The target is a phage holin of the lambda family, a group of small proteins that open holes in the bacterial membrane. Its site for the binder, a helical minibinder of 74 residues, was a largely helical surface bearing both hydrophobic and charged side chains.

Target sequence: MKHMNNTPDLWDQILSYLYQYKDQGVFAALAGLVAGLRGMYNGGGWKKTLLDAVLCAVLGWFAKDLLAFMGLNPDLAYITSVMIGYWGVEKVSGMIKGKAGVNNE

Starting binder sequence: PSPEQVQLVANVAYNVDRLERTVLGLEGLVAAGPDIGPEERKDDEETIADGKTLVLPLNILIRRARARLAAEAQ

Predicted starting complex, target first:
């Protein structure tokens, strides 16, 4: 039975696929998806949305290590990945600059 | 320095290098890609500038961490 007018099995496949990925892949996917949705919602160009999503996804990939490096709780990586995608590269870079000036001194 | 701190700094340095390479690759894509119009070019350039602004403070943090670990090893 493979004829599908709607795809509830596709949703189950997506969920199973996400469970098989390592934490890094989940964090990258969350950051990229949230950034992509934010770009589409704001009505920016598709190219800018893709560029921002890729940059946010890279940040999400190492969010756990980045949090630990900054002296924060690495267990917050999930929430941080979503925040990276929502805020965008500009706001994340400003926050990291603030941490570098304050916490490493 | 503890092996955990050394590995953490190495992991972050590696991923920041990947981020930098991604920014440079995207910059090349914008320069080489279709010239759709000045509005889209401006938006793409803003995103690239944000990525470059992100990489700079991360590189500073990594240099400080490497210097701290080098001082502890001596």
């Amino acid at each position: 039975m493979k004829h599908m007018n709607n795809t509830p099995d596709l949703w189950d496949q997506i969920l199973s696929y996400l469970y098989q990925y390592k934490d890094q892949g989940v964090f990258a996917a969350l950051a990229g998806l949230v950034a992509g949705l934010r770009g589409m919602y704001n009505g920016g160009g598709w190219k800018k949305t893709l560029l921002d999503a890729v940059l946010c996804a890279v940040l999400g990939w190492f969010a756990k290590d980045l949090l630990a490096f900054m002296g924060l709780n690495p267990d917050l990586a999930y929430i941080t990945s979503v925040m990276i995608g929502y805020w965008g590269v500009e706001k994340v870079s400003g926050m990291i600059k603030g941490k570098a000036g304050v916490n490493n001194e | 320095p503890s092996p955990e701190q050394v590995q953490l700094v190495a992991n972050v340095a590696y991923n920041v290098d990947r981020l930098e390479r991604t920014v440079l690759g995207l910059e090349g894509l914008v320069a080489a890609g279709p010239d759709i119009g000045p509005e889209e070019r401006k938006d793409d350039e803003e995103t690239i500038a944000d990525g470059k602004t992100l990489v700079l403070p991360l590189n500073i943090l990594i240099r400080r961490a490497r210097a701290r670990l080098a001082a502890e090893a001596q």

The binder's first helix lay along the target from Leu51 to Phe69. Its second helix shared parts of that stretch and also reached target Lys47, Lys48 and the segment from Val89 to Ala100. All structures and binding effects described here were computed, not measured.

The first design made the replacement Pro57→Ala in the binder's second helix, where the proline rested against target Ile96 and Lys97. Afterward, the binder was predicted to hold the target far more tightly than the starting design did. Alanine kept both neighbors, and contacts appeared elsewhere, including binder Val16 with target Phe62 and binder Ile60 with target Ala100. Proline lacks the backbone hydrogen that helical bonding needs, so alanine probably let the helix settle better. This design became the current lead.

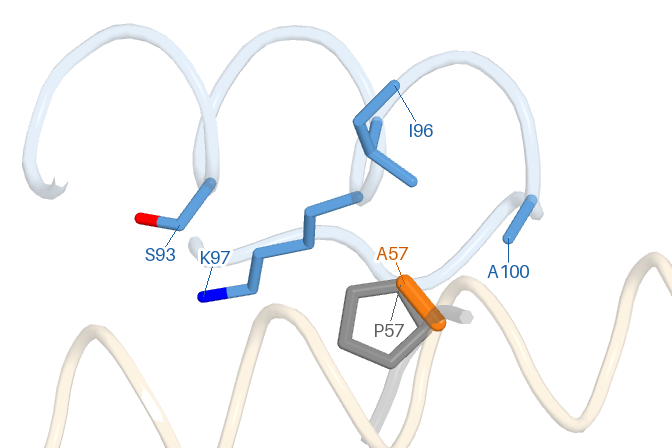
Pro57→Ala beside target Ser93, Ile96, Lys97 and Ala100, with the old side chain gray, the new one orange and the target's residues blue. Throughout, dashed lines are the polar contacts of just the one model drawn; a bond that most other predictions lack is treated as absent in the text.

The next design paired Thr22→Phe in the first helix with Gly51→Tyr in the second. The threonine had touched target Val58, while the glycine had only grazed target Leu55 and Val89. Modelled binding moved downward relative to the current lead. Phe22 met target Val54 and Leu55, Tyr51 pressed on Leu55 and Val89, and binder Val30 and Asp44 lost target Leu51. The added bulk may have pushed neighboring parts of the interface apart.

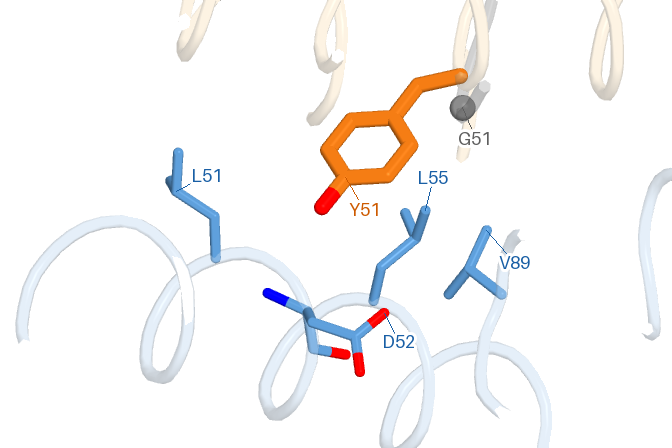
Gly51→Tyr with target Leu51, Asp52, Leu55 and Val89.

Leu19→Phe and Ile62→Val altered a first-helix leucine lying on target Val58 and a second-helix isoleucine just within reach of target Phe69. The pair was predicted to preserve affinity and was not kept. Phe19 spread across target Leu55, Val58 and Leu59, while Val62 remained marginal. Wider coverage brought no net benefit in this combination.

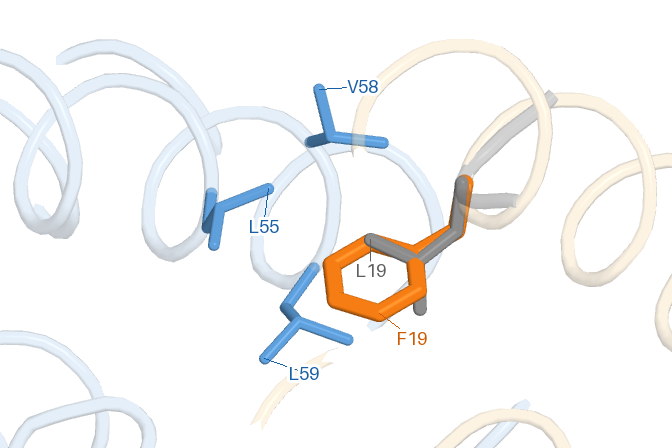
Leu19→Phe with target Leu55, Val58 and Leu59.

Asn15→Phe and Val23→Tyr both fell in the first helix, where the asparagine had leaned on target Phe62 and the valine had brushed target Leu55. The binder was expected to hold on far more loosely than the current lead. Phe15 reached target Val58, Leu59, Phe62 and Leu66, and Tyr23 lay on Leu55, but binder Val16 lost Phe62 and binder Leu19 lost Val58. The rings seemed to displace existing packing.

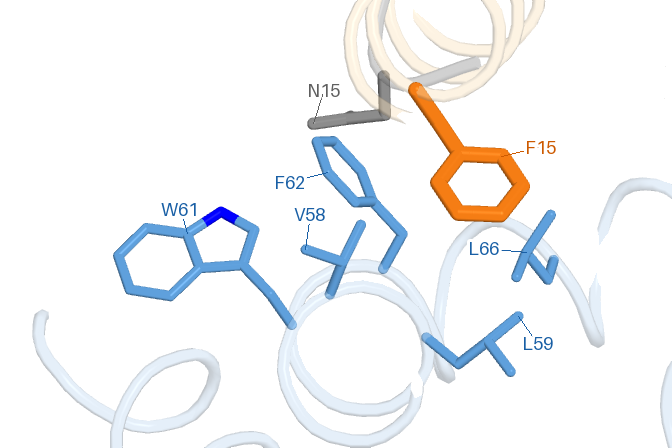
Asn15→Phe with target Val58, Leu59, Trp61, Phe62 and Leu66.

Val12→Ile changed a first-helix contact with target Asp65 and Phe69, and Asn15→Ser shortened the residue next to target Phe62. Computed binding moved neither up nor down, leaving the current lead in place. Ile12 added target Phe62 and Leu66, and Ser15 still touched Phe62, but binder Val16 lost that ring. Gains and losses may have balanced.

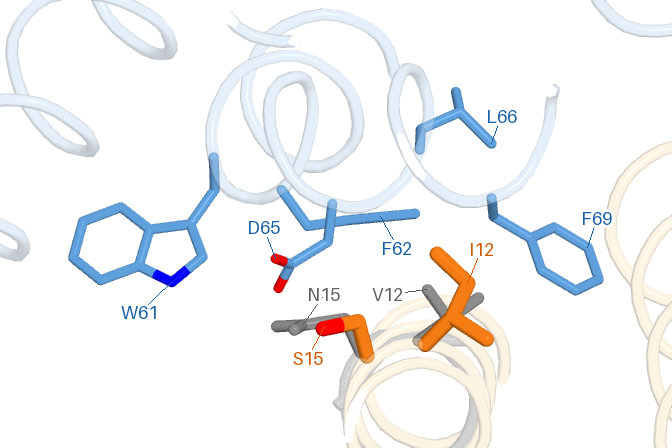
Val12→Ile and Asn15→Ser with target Phe62, Asp65, Leu66 and Phe69.

Leu19→Phe returned alongside Asp44→Met in the second helix. In the current lead, the leucine touched target Val58 and the aspartate touched target Leu51. Together the replacements were predicted to enhance affinity. Phe19 again covered target Leu55, Val58 and Leu59, while Met44 lay along target Lys47, Lys48 and Leu51. Methionine plausibly suited a leucine and the hydrocarbon stems of lysines better than a carboxylate did. The earlier neutral result with Phe19 pointed toward position 44, though neither replacement was tested alone. Both were carried forward in the new lead.

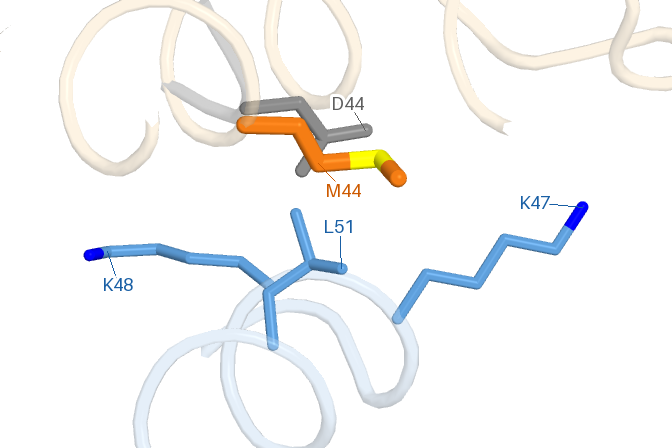
Asp44→Met with target Lys47, Lys48 and Leu51.

Leu26→Trp and Gly51→Leu enlarged a first-helix residue seated on target Leu51 and Leu55 and a glycine that scarcely reached target Val89. In the prediction, the binder gripped more loosely than the current lead. Trp26 shifted to target Leu50, Leu51 and Val54, and the new leucine met target Leu55 and Val89, while binder Thr47 lost target Lys48 and Asp52. Both designs that filled binder position 51 had now fallen behind, suggesting little room there, although each included another replacement.

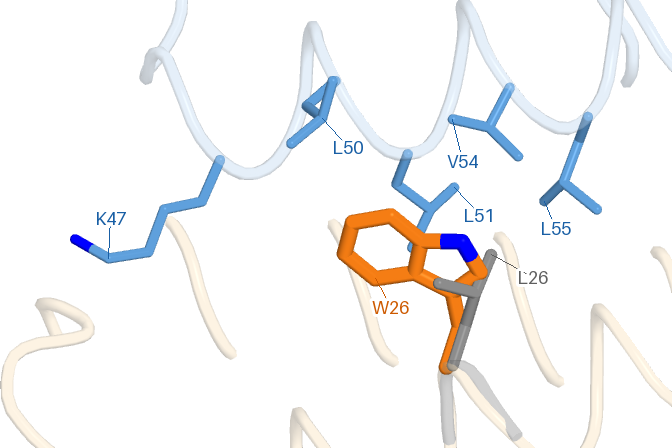
Leu26→Trp with target Leu50, Leu51, Val54 and Leu55.

Asn11→Arg and Val12→Arg put positive charges on the first helix. The asparagine had lightly touched target Asp65, and the valine had rested on Asp65 and Phe69. Per the model, binding declined from that of the current lead. Both arginines formed salt bridges with Asp65, yet binder Leu8 lost target Asp65 and Ala68, and binder Val16 lost target Phe62. The bridges perhaps failed to repay the disturbed packing and the cost of drawing charges out of water.

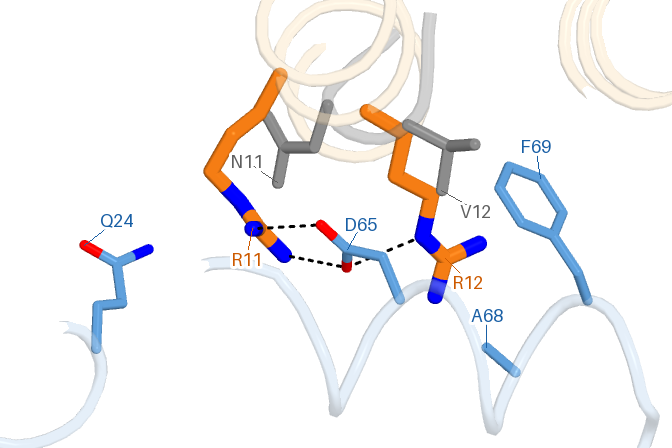
Asn11→Arg and Val12→Arg with target Gln24, Asp65, Ala68 and Phe69.

Asn15→Tyr, on its own, revisited the contact with target Phe62. It was predicted to leave affinity much as it was, and the current lead stayed. The tyrosine lay against target Trp61 and Phe62 and hydrogen-bonded to target Gln24. A ring was therefore tolerated here, though the contacts did not explain the lack of a gain.

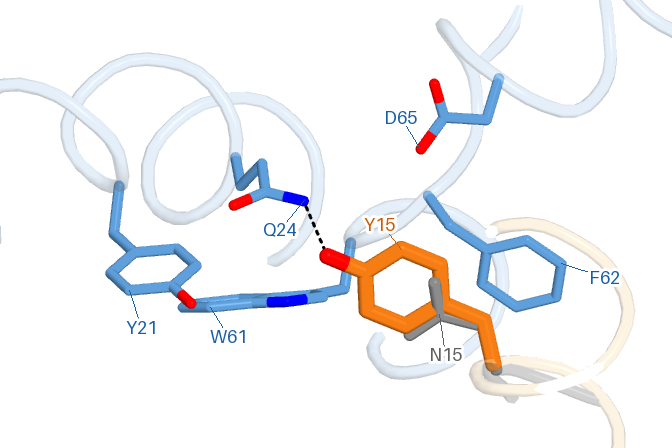
Asn15→Tyr with target Gln24, Trp61 and Phe62.

Leu8→Trp and Asn15→Trp followed. The leucine, early in the first helix, had touched target Asp65, Ala68 and Phe69, and the asparagine had touched Phe62. The modelled hold was looser than the current lead's. Trp15 met target Trp61 and Phe62, much as tyrosine had, whereas Trp8 retained only Ala68. Poorer packing at position 8 was the likelier cause.

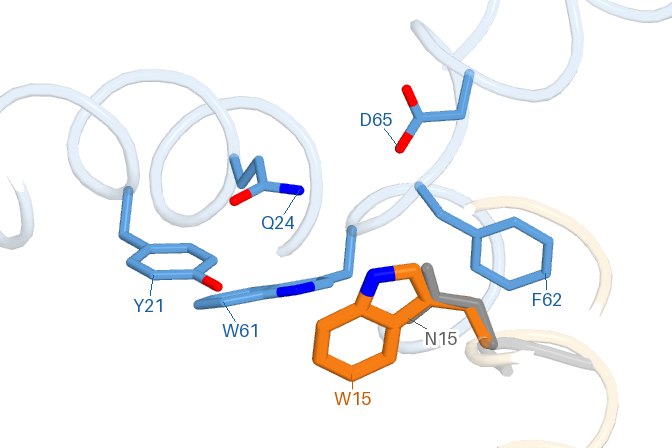
Asn15→Trp with target Tyr21, Gln24, Trp61, Phe62 and Asp65.

Asp50→Asn neutralized a second-helix residue that sat against target Val89 and the similarly charged Glu90. Predicted binding stayed level with the current lead, which was retained. Asparagine kept both neighbors without the charge conflict, but hydrogen bonds from binder Glu40 and Thr47 to target Lys47 and Lys48, respectively, disappeared. Either the repulsion was mild or these losses offset its removal.

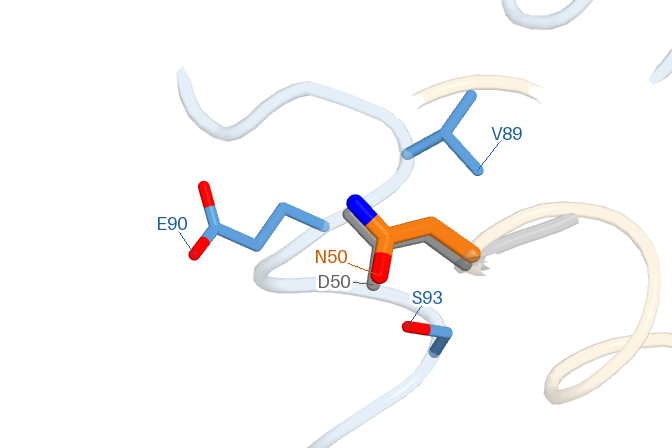
Asp50→Asn with target Val89, Glu90 and Ser93.

Leu24→Glu changed a first-helix residue with no lasting target contact, and Met44→Ala trimmed the side chain lying along target Lys47, Lys48 and Leu51. The pair was predicted to preserve affinity and was not adopted. Ala44 only skimmed target Leu51, but binder Val30 and Thr47 now touched it. Methionine thus appeared dispensable, and the earlier gain may have owed more to removing aspartate.

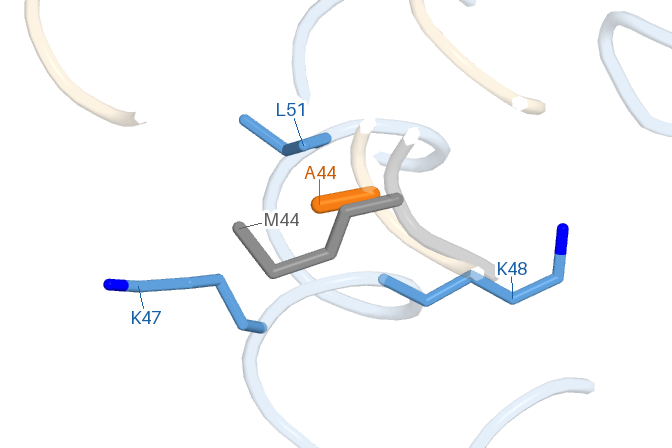
Met44→Ala with target Lys47, Lys48 and Leu51.

Gly33→Asp and Thr53→Asp added negative charges. The glycine, in the loop between the binder's helices, had no regular target partner, and the threonine, in the second helix, touched target Ser93. The binder was computed to hold on more tightly than the current lead. Asp33 formed a salt bridge with target Lys47, and Asp53 formed one with target Lys97. Pairing with lysines that flanked the hydrophobic surface probably added attraction without crowding it. This design became the current lead, with both replacements kept.

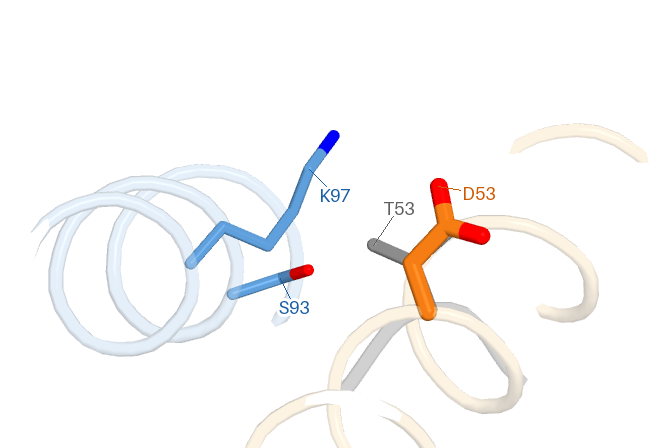
Thr53→Asp with target Ser93 and Lys97.

Asp33→Gly reverted the loop residue paired with target Lys47, while Asp50→Ala shortened the one beside target Val89 and Glu90. Modelled binding moved downward relative to the current lead. The loop's salt bridge vanished, whereas Ala50 kept its neighbors and its backbone hydrogen bond to target Ser93. Since removing the charge at position 50 had been neutral before, the missing bridge was the likelier cause, though alanine could have contributed.

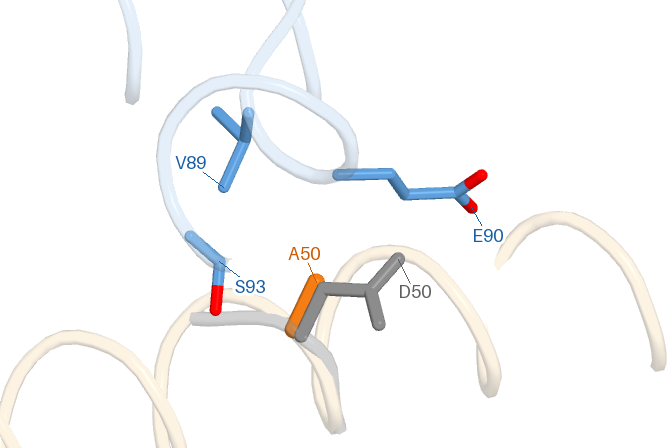
Asp50→Ala with target Val89, Glu90 and Ser93.

Asn15→Met and Asp43→Tyr altered the first helix at target Phe62 and the second at target Lys48. They were expected to maintain affinity, and the current lead stood. Met15 touched target Phe62 and Leu66, and Tyr43 stayed on Lys48 while hydrogen-bonding to target Asp52. Binder Val16 and Leu61 lost target Phe62 and Met70, respectively, possibly cancelling these additions.

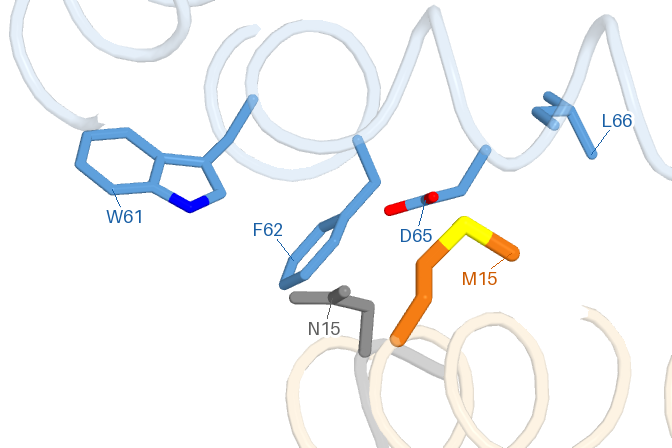
Asn15→Met with target Trp61, Phe62, Asp65 and Leu66.

Met44→Gln and Leu61→Tyr both lay in the second helix. The methionine had contacted target Lys47, Lys48 and Leu51, and the leucine had nestled among target Phe69, Met70, Lys99 and Ala100. The predicted hold was far looser than the current lead's. Tyr61 added target Ile96 and hydrogen bonds to the backbone of Lys99 and Ala100. However, Gln44 lost Lys47, and binder Glu40 lost its hydrogen bonds to the backbone of Lys47 and Lys48. The larger ring may have tilted the helix, or glutamine may have unsettled its own surroundings.

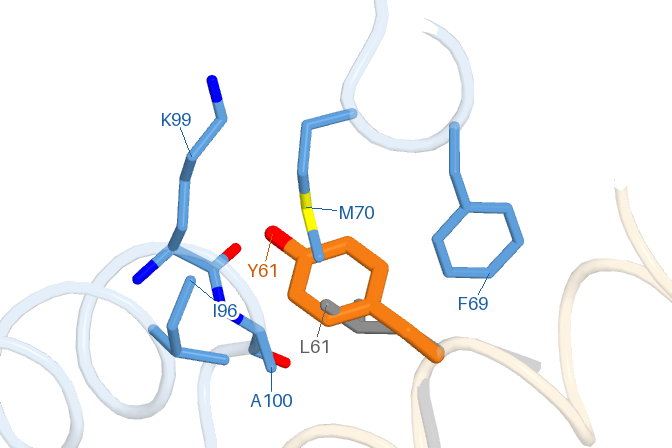
Leu61→Tyr with target Phe69, Met70, Ile96, Lys99 and Ala100.

Val23→Leu lengthened a first-helix residue in glancing contact with target Leu55. It was predicted to preserve affinity and was not carried forward. Leucine settled onto Leu55, while binder Ile48 lost target Leu51 and binder Asp50 lost target Val89, apparently an even exchange.

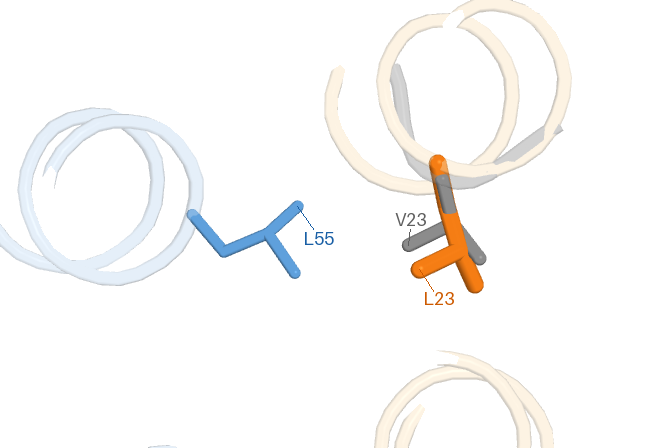
Val23→Leu with target Leu55.

The best design overall combined Pro57→Ala, Leu19→Phe, Asp44→Met, Gly33→Asp and Thr53→Asp. It was predicted to bind far better than the start, and its interface was modelled with confidence.

Final binder sequence: PSPEQVQLVANVAYNVDRFERTVLGLEGLVAADPDIGPEERKDMEETIADGKDLVLALNILIRRARARLAAEAQ

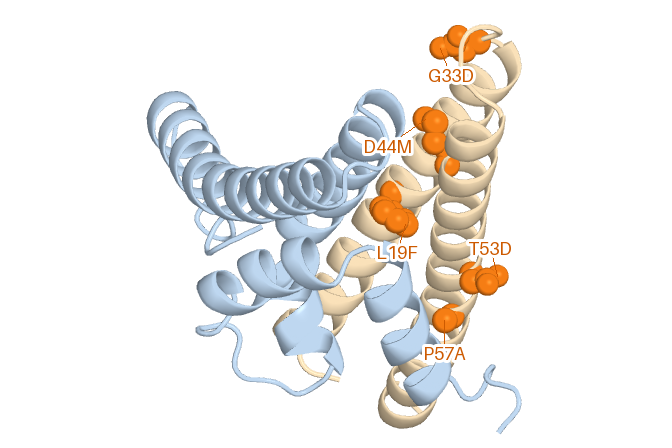
The whole final complex, with the target pale blue, the binder pale orange and the side chains that differ from the start as orange spheres.

Against this target, the predictions favored a hydrophobic face on regular helices, with alanine over proline at binder position 57 as the clearest single preference. On the first helix, Leu8, Val12, Val16, Phe19 and Leu26 covered the target from Leu51 to Phe69. On the second, Leu54, Ala57 and Leu58 gathered around target Ile96, and Leu61 reached target Phe69 and Met70. Binder position 44 accepted nonpolar methionine or alanine, and position 15 tolerated varied side chains. Acidic residues were favored near the target's lysines, with binder Asp33 facing Lys47 and binder Asp53 facing Lys97.

The predictions disfavored designs with added bulk at binder position 51, large rings at 8, 22, 23, 26 or 61, glutamine at 44, or arginines at 11 and 12, although each caution came from paired replacements. Overall, they favored keeping the hydrophobic center snug and uncrowded while matching the lysines at its edges.